Side-chain swaps in a minibinder against a Chloroflexota diphosphokinase

Target, 2-amino-4-hydroxy-6-hydroxymethyldihydropteridine diphosphokinase from Chloroflexota (possibly one domain of it): MPGHRRSCARVAAPELEDLLSRVTGFLGFGTNVGDRKKNLAQALTILNDRPDLTVLRTSSIYETEPWGLADQSMFLNMVAEIATFIPSGELLARIKKVEQDMGRKVGPRFGPRIIDIDILLLEDQVVDEPNLNVPHVSLHERAFILVPLAELAPELVHPVFGVTIATLAAKVDGRDGVKPLV

Starting binder, 69 residues: MSEEELLAEIIEKVRELIYYAGDEKDKEEIKELVKDIIENGDDIEDLEYYLKKLKKMYKRFKKRAEELQ

A model of the two together, with the target as the first chain:
């Protein structure tokens, strides 16, 4: 029989160490209603409000045509680099709360969402769950994500496709429709 | 408190400390305490001692954060 047991706290060591893991990543932002620049700035302010997530850099703001019907307002899109201690599932919950808090009620049960925030990448993590995919499932297909992301991190390697963001951005359809907002 | 309850409180208090950490110095202070807990938290008495230290650090971080408005 061993005379010594492992320490009580060592049972919790993996969870404690996970809480202290700092990762960098990228979030995508989109807005096409109201004061679009103010919406982007407000979302960044709210996300940066707590010390467990820091906004490190932001891309230029880009203007793009809306998906679907042409009678919608033009989108503004932006990417932010973040540093966070928050695990991916909790980060998604934080993001959804920001989207909800910034939304305005139209009618009794919901209002238009004035900001869309997506998790694009978290270092080399690959998460494939029903409600969460990291990298974002459509990242490689969306010029309005790839153009601003390539501004910040052109040499970043997509952990699934094994190619750089710059390479993805060079090949993506719709690149011509993503124009810097001046 | 049971060993399991103390461990759960320690984990939760570390999570709360990270929320209130203001800079890299605070984060390093948390890391050093967590390392000490993992290395030296050998019995219930140790866990009670460390939980008290975590609560004291939490009060200090939270007070500083609130003074910044």
């Amino acid at each position: 029989m061993p005379g010594h047991r492992r320490s009580c706290a060592r049972v919790a060591a993996p969870e404690l160490e996970d809480l202290l893991s700092r990762v960098t990543g990228f979030l995508g932002f989109g807005t096409n209603v109201g004061d679009r620049k103010k919406n982007l700035a407000q979302a960044l302010t709210i996300l940066n409000d707590r010390p467990d997530l820091t906004v490190l850099r932001t891309s230029s703001i880009y203007e793009t045509e809306p998906w679907g019907l042409a009678d919608q307002s033009m989108f503004l899109n932006m990417v932010a680099e973040i540093a966070t201690f928050i695990p991916s599932g909790e980060l998604l919950a934080r993001i959804k709360k920001v989207e909800q808090d910034m939304g305005r009620k139209v009618g009794p049960r919901f209002g238009p969402r004035i900001i869309d925030i997506d998790i694009l990448l978290l270092e080399d993590q690959v998460v494939d769950e029903p409600n969460l995919n990291v990298p974002h499932v459509s990242l490689h297909e969306r010029a309005f994500i790839l153009v601003p992301l390539a501004e910040l991190a052109p040499e970043l390697v997509h952990p699934v496709f094994g190619v750089t963001i710059a390479t993805l951005a060079a090949k993506v359809d719709g690149r011509d429709g993503v124009k810097p907002l001046v | 408190m049971s060993e399991e309850e103390l461990l759960a409180e320690i984990i939760e208090k570390v999570r709360e400390l990270i929320y209130y950490a203001g800079d890299e110095k605070d984060k390093e202070e948390i890391k050093e305490l967590v390392k000490d807990i993992i290395e030296n938290g050998d019995d219930i008495e140790d866990l009670e001692y460390y939980l008290k230290k975590l609560k004291k650090m939490y009060k200090r971080f939270k007070k500083r954060a609130e003074e910044l408005q």

The site on the target comprises the helical residues A9, R10, A12, A13, E15, L16, E17, L19, L20 and R94, and the loop residues R6, S7, C8, R22, R50, P51, D52 and F85. Every structure and binding outcome here is computed, and none is measured. Swaps are always in the binder, and each mutant is built on and compared with the baseline, the best design so far. The first baseline is the starting binder, which has no reliable placement on the target.

1. Basically, I11N pushes predicted binding downward. A hydrophobic side chain in helix 1 becomes a polar amide that is less suited to a helix. Neither version docks convincingly, so contacts cannot explain the drop. The baseline keeps I11.

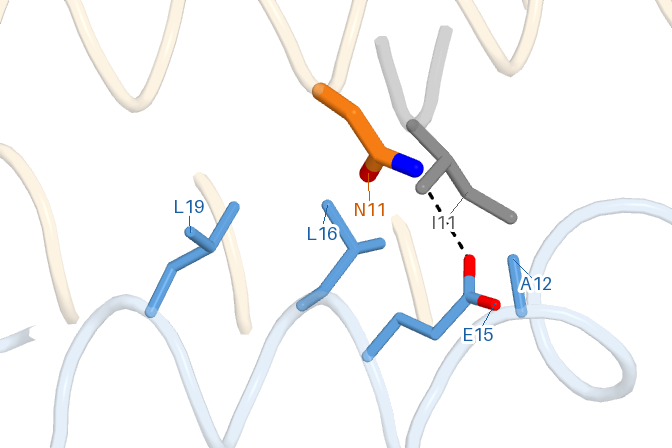
I11N near target A12, E15, L16 and L19, with the old side chain gray, the new one orange and target residues blue. Here and below, any dashes link polar atoms that lie close in one sampled model; only those that persist from model to model count as bonds in the text.

2. Logged I37F. Predicted affinity for the target: maintained. The mutant does find a pose, with the new ring in helix 2 resting against target A9 and L16. That nonpolar pairing is chemically reasonable but brings no clear advantage, and the swap is not kept.

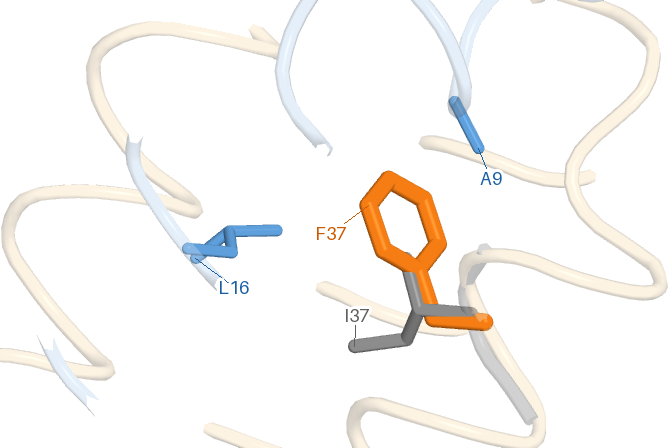
I37F beside target A9 and L16, with the old binder laid onto the new pose.

3. Once K27E is introduced, the binder is predicted to be neither tighter nor weaker. The charge at this helix 2 position reverses, and a pose emerges with E27 against target F85. An aromatic ring offers a carboxylate no charged partner, which may be why nothing is gained. K27 stays.

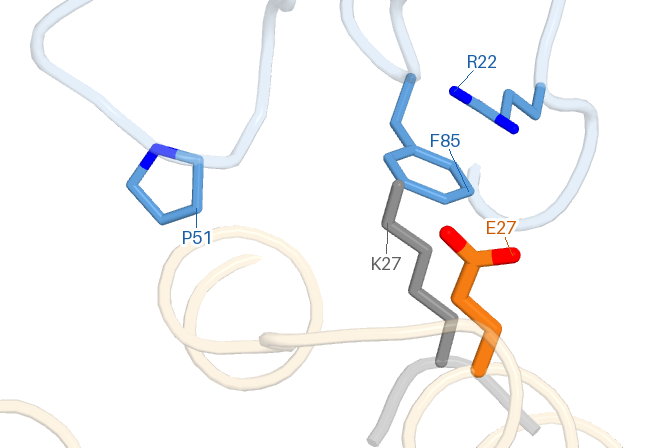
K27E with target R22, P51 and F85.

4. D42T probably makes no difference to predicted binding. It removes a negative charge from the loop after helix 2. The binder's placement is uncertain with either residue, leaving no contacts to interpret, and the baseline is unchanged.

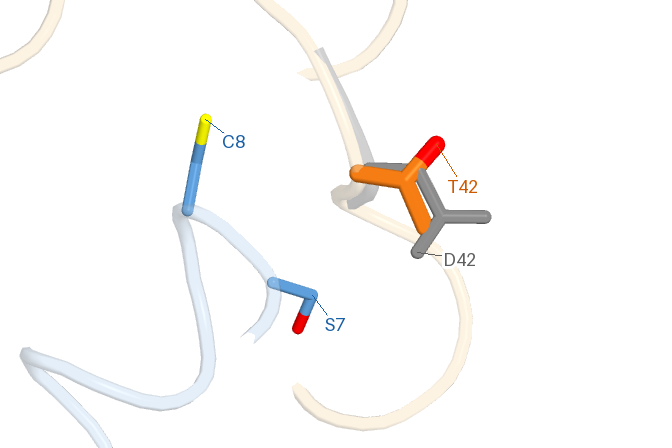
D42T near target S7 and C8, with the old binder laid onto the new pose.

5. With D23S and A65Y, the binder likely ranks alongside the baseline in modelled binding. The loop after helix 1 loses a charge, and helix 3 gains an aromatic ring. The mutant still does not settle on the target, so neither side chain has an identifiable partner. Neither swap is carried forward.

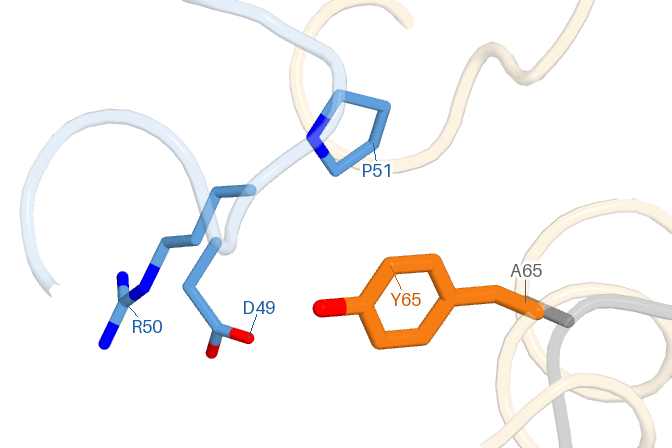
A65Y near target D49, R50 and P51.

6. Basically, K13L and K27I together push predicted binding sharply upward. The binder now has a defined pose, with I27 in helix 2 nestled against target P51 and F85. A branched hydrocarbon plausibly suits those nonpolar rings better than lysine or the glutamate of mutant 3. L13, in helix 1, has no consistent target partner, though it could help by stabilizing the binder. The two effects cannot be separated, and both swaps enter the new baseline.

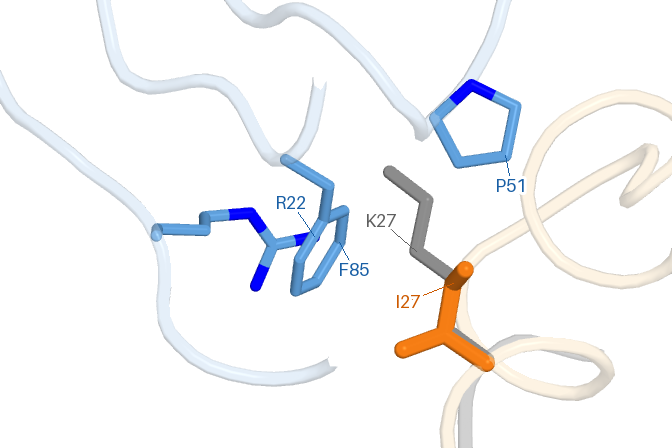
K27I with target R22, P51 and F85, the old binder laid onto the new pose.

7. Logged A21T and I27Y. Predicted affinity for the target: greatly worsened. Loop position 21 only grazes target P51, before and after. Y27 stays against target F85 and hydrogen-bonds to the backbone of target L20, but gives up P51. Elsewhere, binder L7 reaches target A9, binder R15 forms a salt bridge with target E15, and binder K31 is no longer close to the like-charged target R22. These apparent gains do not save the mutant. Tyrosine may fit poorly between P51 and F85, although T21 could share the blame. The baseline stands.

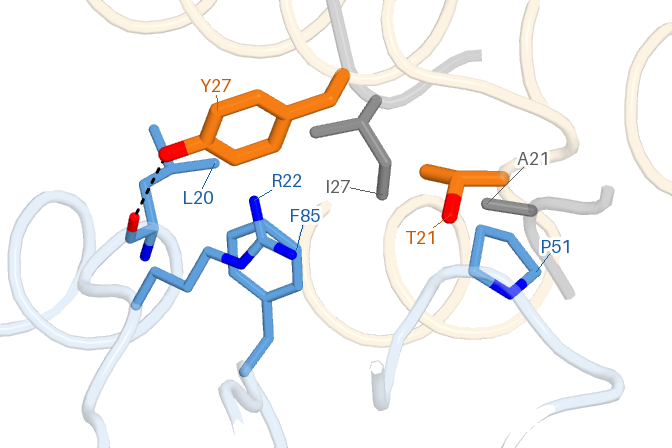
I27Y and A21T with target L20, R22, P51 and F85.

8. Once Y19W and I37V are introduced, the binder becomes a weaker binder in the prediction. W19, in helix 1, lies against target R50 as the tyrosine did, and adds a hydrogen bond to it through the binder backbone. V37, in helix 2, brushes target A9 and L16, where isoleucine brushed only A9. Binder K31 also moves clear of target R22. These contacts do not explain the decline, and both swaps are dropped.

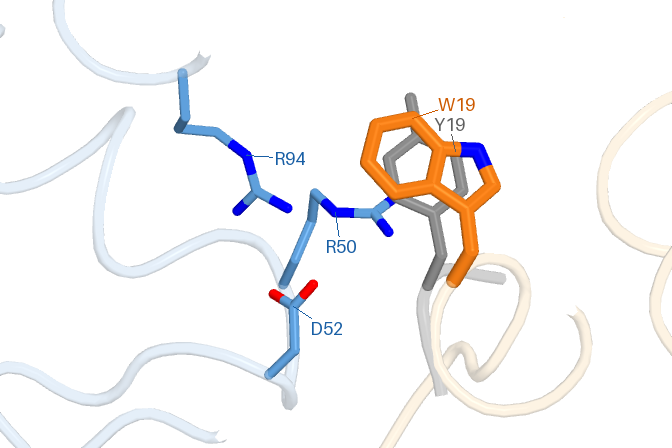
Y19W with target R50, D52 and R94.

9. V14A with G22R probably impairs predicted binding. V14, in helix 1, sits against target L16 and L19, whereas alanine only just reaches L19. Loop position 22 skims target P51 either way. Binder Y19 gains a backbone hydrogen bond to target R50, but binder I18 and I30 lose target L20, and binder I38 loses target E17. Thinner hydrophobic packing is a plausible cause, whether it comes from the smaller side chain or from replacing a flexible loop glycine. Neither swap is kept.

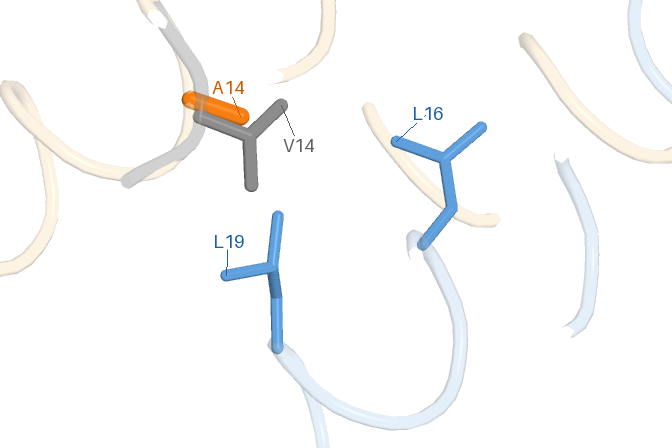
V14A with target L16 and L19.

10. With I38F and D43G, the binder likely ranks far below the baseline in modelled binding. I38, in helix 2, fits against target A13, L16 and E17, while D43, in the following loop, has no regular partner. After the swaps, the binder can no longer be placed reliably. The ring may be too bulky for this spot on the target helix, or glycine may loosen the loop. The baseline keeps I38 and D43.

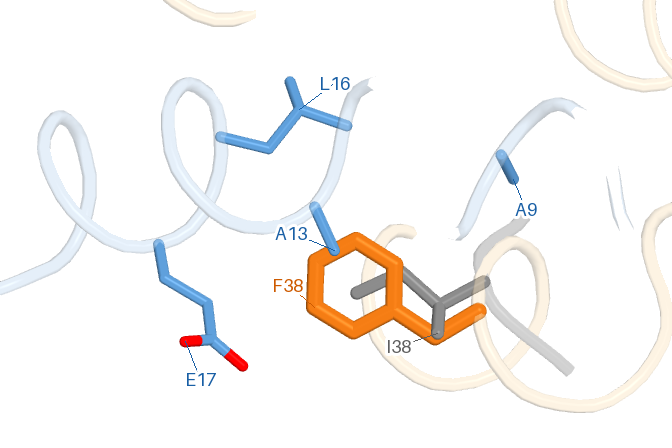
I38F with target A9, A13, L16 and E17.

11. Basically, I11K pushes predicted binding nowhere. I11 leans on target E15 and L16. Lysine instead lies along target E15 and L19 and forms a salt bridge with E15. Meanwhile, binder V14 loses target L16 and binder I30 loses target L20. The charge pair may simply offset the lost hydrophobic contact, and I11 remains.

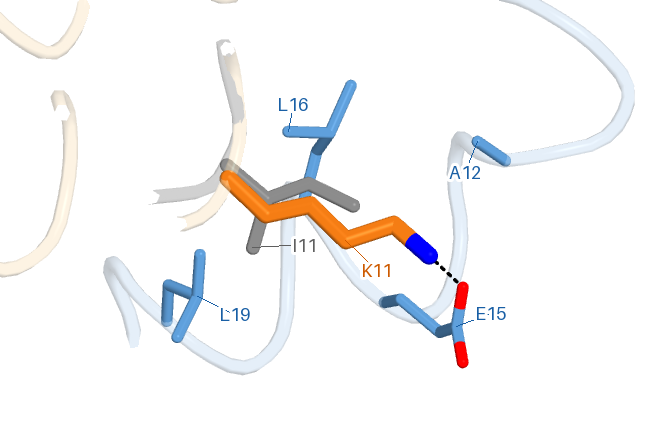
I11K with target A12, E15, L16 and L19.

12. Logged L13K and V14I. Predicted affinity for the target: worsened. Position 13 returns to lysine and still makes no lasting target contact. I14 keeps target L19 but loses L16, and binder I11 also shifts from target L16 to L19. As in mutant 9, a change of size at position 14 accompanies poorer coverage of the target leucines. Losing L13 could matter too, so the cause is unresolved. The baseline holds.

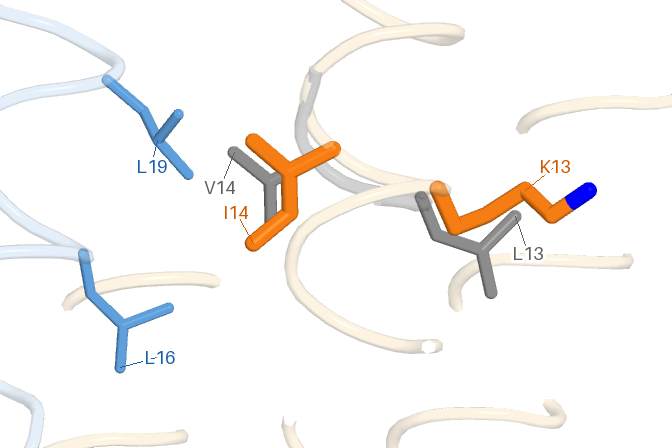
V14I and L13K with target L16 and L19.

13. Once A65Y is introduced, the binder becomes a predicted tighter binder. Alanine in helix 3 has no stable contact with the target, but tyrosine reaches target R50, which binder Y19 also contacts. An aromatic face is a good partner for arginine's long chain and flat, charged tip. The same swap showed no benefit alongside D23S in mutant 5, perhaps because that binder lacked a settled pose to extend. Here it acts alone, and it joins the baseline.

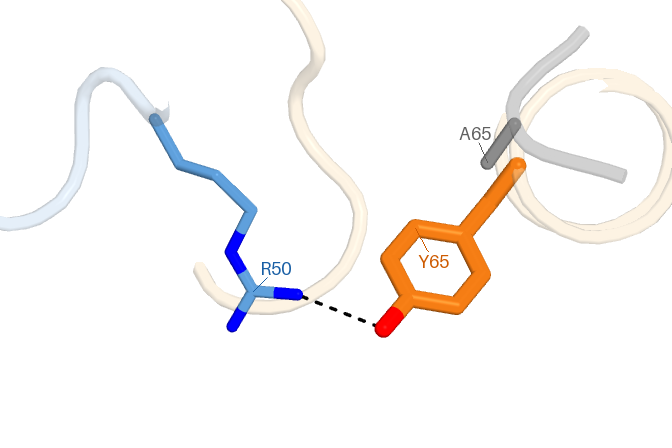
A65Y with target R50.

14. E3V probably makes no difference to predicted binding. Near the start of helix 1, valine turns a glancing contact with target C8 into a closer one. Binder L7 also meets target A12, and the backbone of binder G41 hydrogen-bonds to that of target C8. Extra contact at this edge appears to be worth little, and the swap is left out.

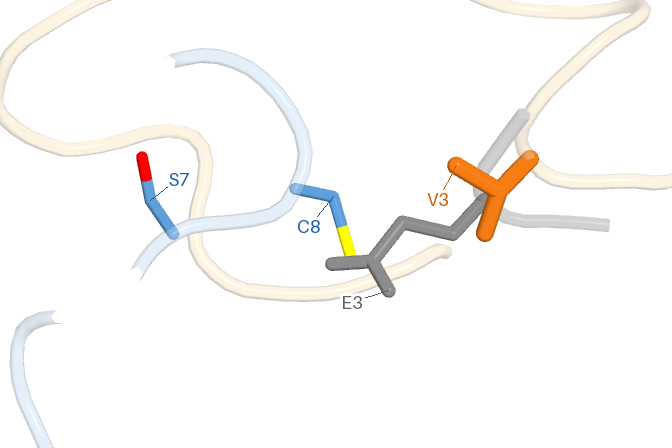
E3V with target S7 and C8.

15. With R64A, the binder likely ranks alongside the baseline in modelled binding. Neither side chain engages the target from this helix 3 position, which fits the flat result. Binder Y20 and A21 gain backbone hydrogen bonds to target R50 while binder Y19 loses its packing there, to no evident net effect. R64 stays.

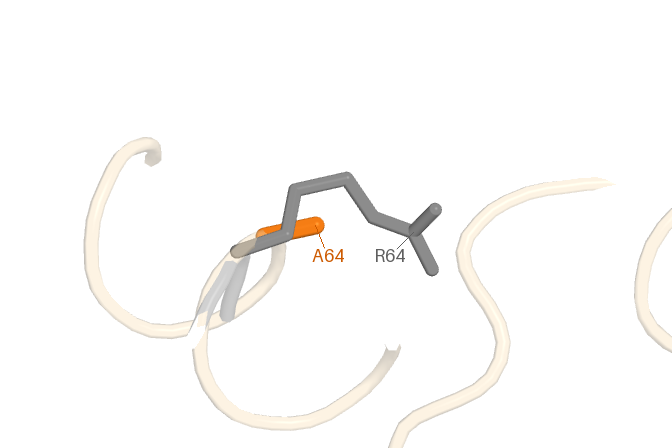
R64A, with no target residue close enough to be drawn.

16. Basically, I11K and L33M together push predicted binding downward. K11 keeps the isoleucine's contacts with target E15 and L16, adds L19 and again forms a salt bridge with E15. Binder L7 gains target A12, but binder V14 again loses target L16. Position 33, in helix 2, stays off the interface. Since I11K alone was neutral, methionine may be disturbing the binder's own packing. That earlier baseline lacked Y65, however, so the comparison is imperfect. Neither swap is kept.

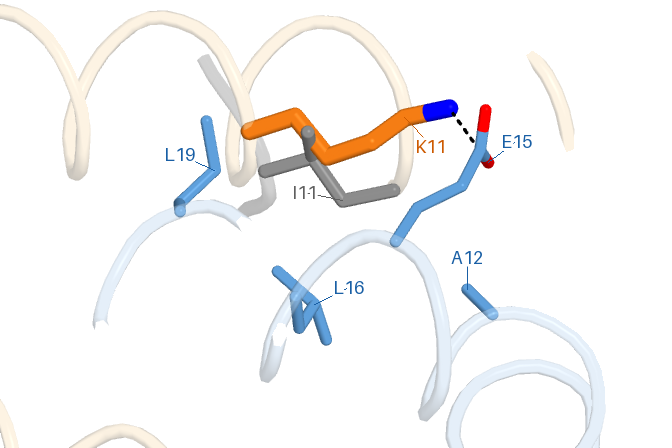
I11K with target A12, E15, L16 and L19.

17. Logged I38Q. Predicted affinity for the target: greatly worsened. Glutamine still touches target A13 and hydrogen-bonds to its backbone, but the contacts with target L16 and E17 disappear. So does the backbone hydrogen bond between binder G41 and target A9, although binder L7 gains target A12. This single swap suggests that a polar bond cannot replace isoleucine's snug nonpolar fit. With mutant 10, it points to a need for both compact shape and hydrophobicity here. I38 is retained.

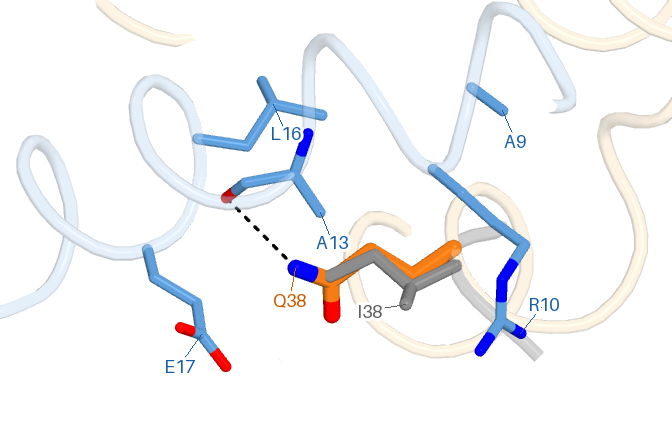
I38Q with target A9, R10, A13, L16 and E17.

18. Once D23S and K55R are introduced, the binder is expected to be neither tighter nor weaker. Loop position 23 makes only marginal contact with target P51 in either form. Position 55, in helix 3, keeps its positive charge and stays clear of the target. Binder I11 picks up target A12 without apparent benefit, and the baseline does not change.

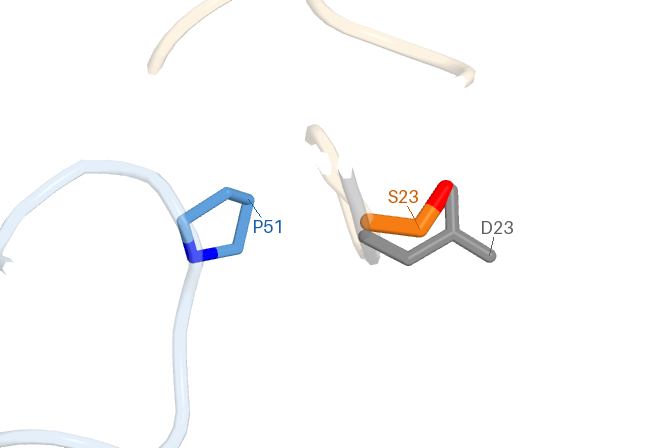
D23S with target P51.

The best design overall is mutant 13, which carries K13L, K27I and A65Y. Its predicted binding is far better than that of the starting binder, and its interface is modelled with confidence.

Final binder: MSEEELLAEIIELVRELIYYAGDEKDIEEIKELVKDIIENGDDIEDLEYYLKKLKKMYKRFKKRYEELQ

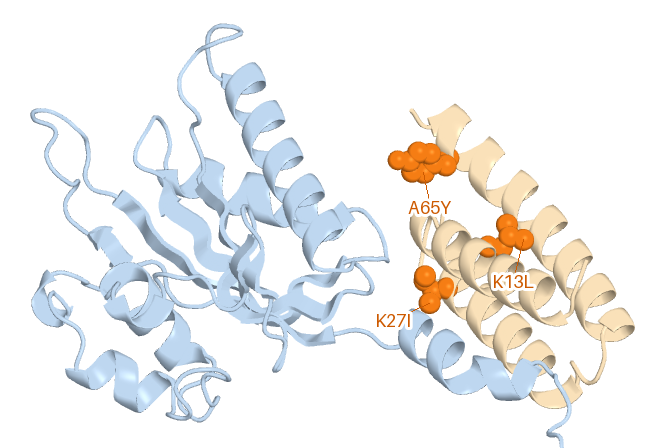
The whole final complex, with the target pale blue, the binder pale orange and the side chains that differ from the start as orange spheres.

The predictions favor a continuous hydrophobic face over target L16, L19 and L20. Binder I11, V14 and I18 supply it from helix 1, and I30, V34 and I38 from helix 2. Binder R15 and K31 also lie against target L19 and L20, respectively. Position 38 has the clearest preference, for a compact, branched, nonpolar side chain against target A13, L16 and E17. Valine appears to be the best size tried at position 14, while position 11 can accept lysine beside target E15.

Beyond that face, the models favor an aliphatic residue at binder position 27 against target P51 and F85, and tyrosines at 19 and 65 against target R50. L13 is worth retaining, though its own contribution is unproven. At the edges, binder L7 rests on target C8, binder G41 makes a backbone hydrogen bond with target A9, and binder E24 forms a salt bridge with target R22, despite the like charge of binder K31 nearby.

The predictions argue against glutamine at position 38 and asparagine at 11. Less certainly, since other swaps accompanied them, they disfavor aromatic rings at 27 and 38 and resizing V14. Above all, avoid trading close nonpolar packing for an extra hydrogen bond or salt bridge, an exchange that never improves predicted binding in these mutants.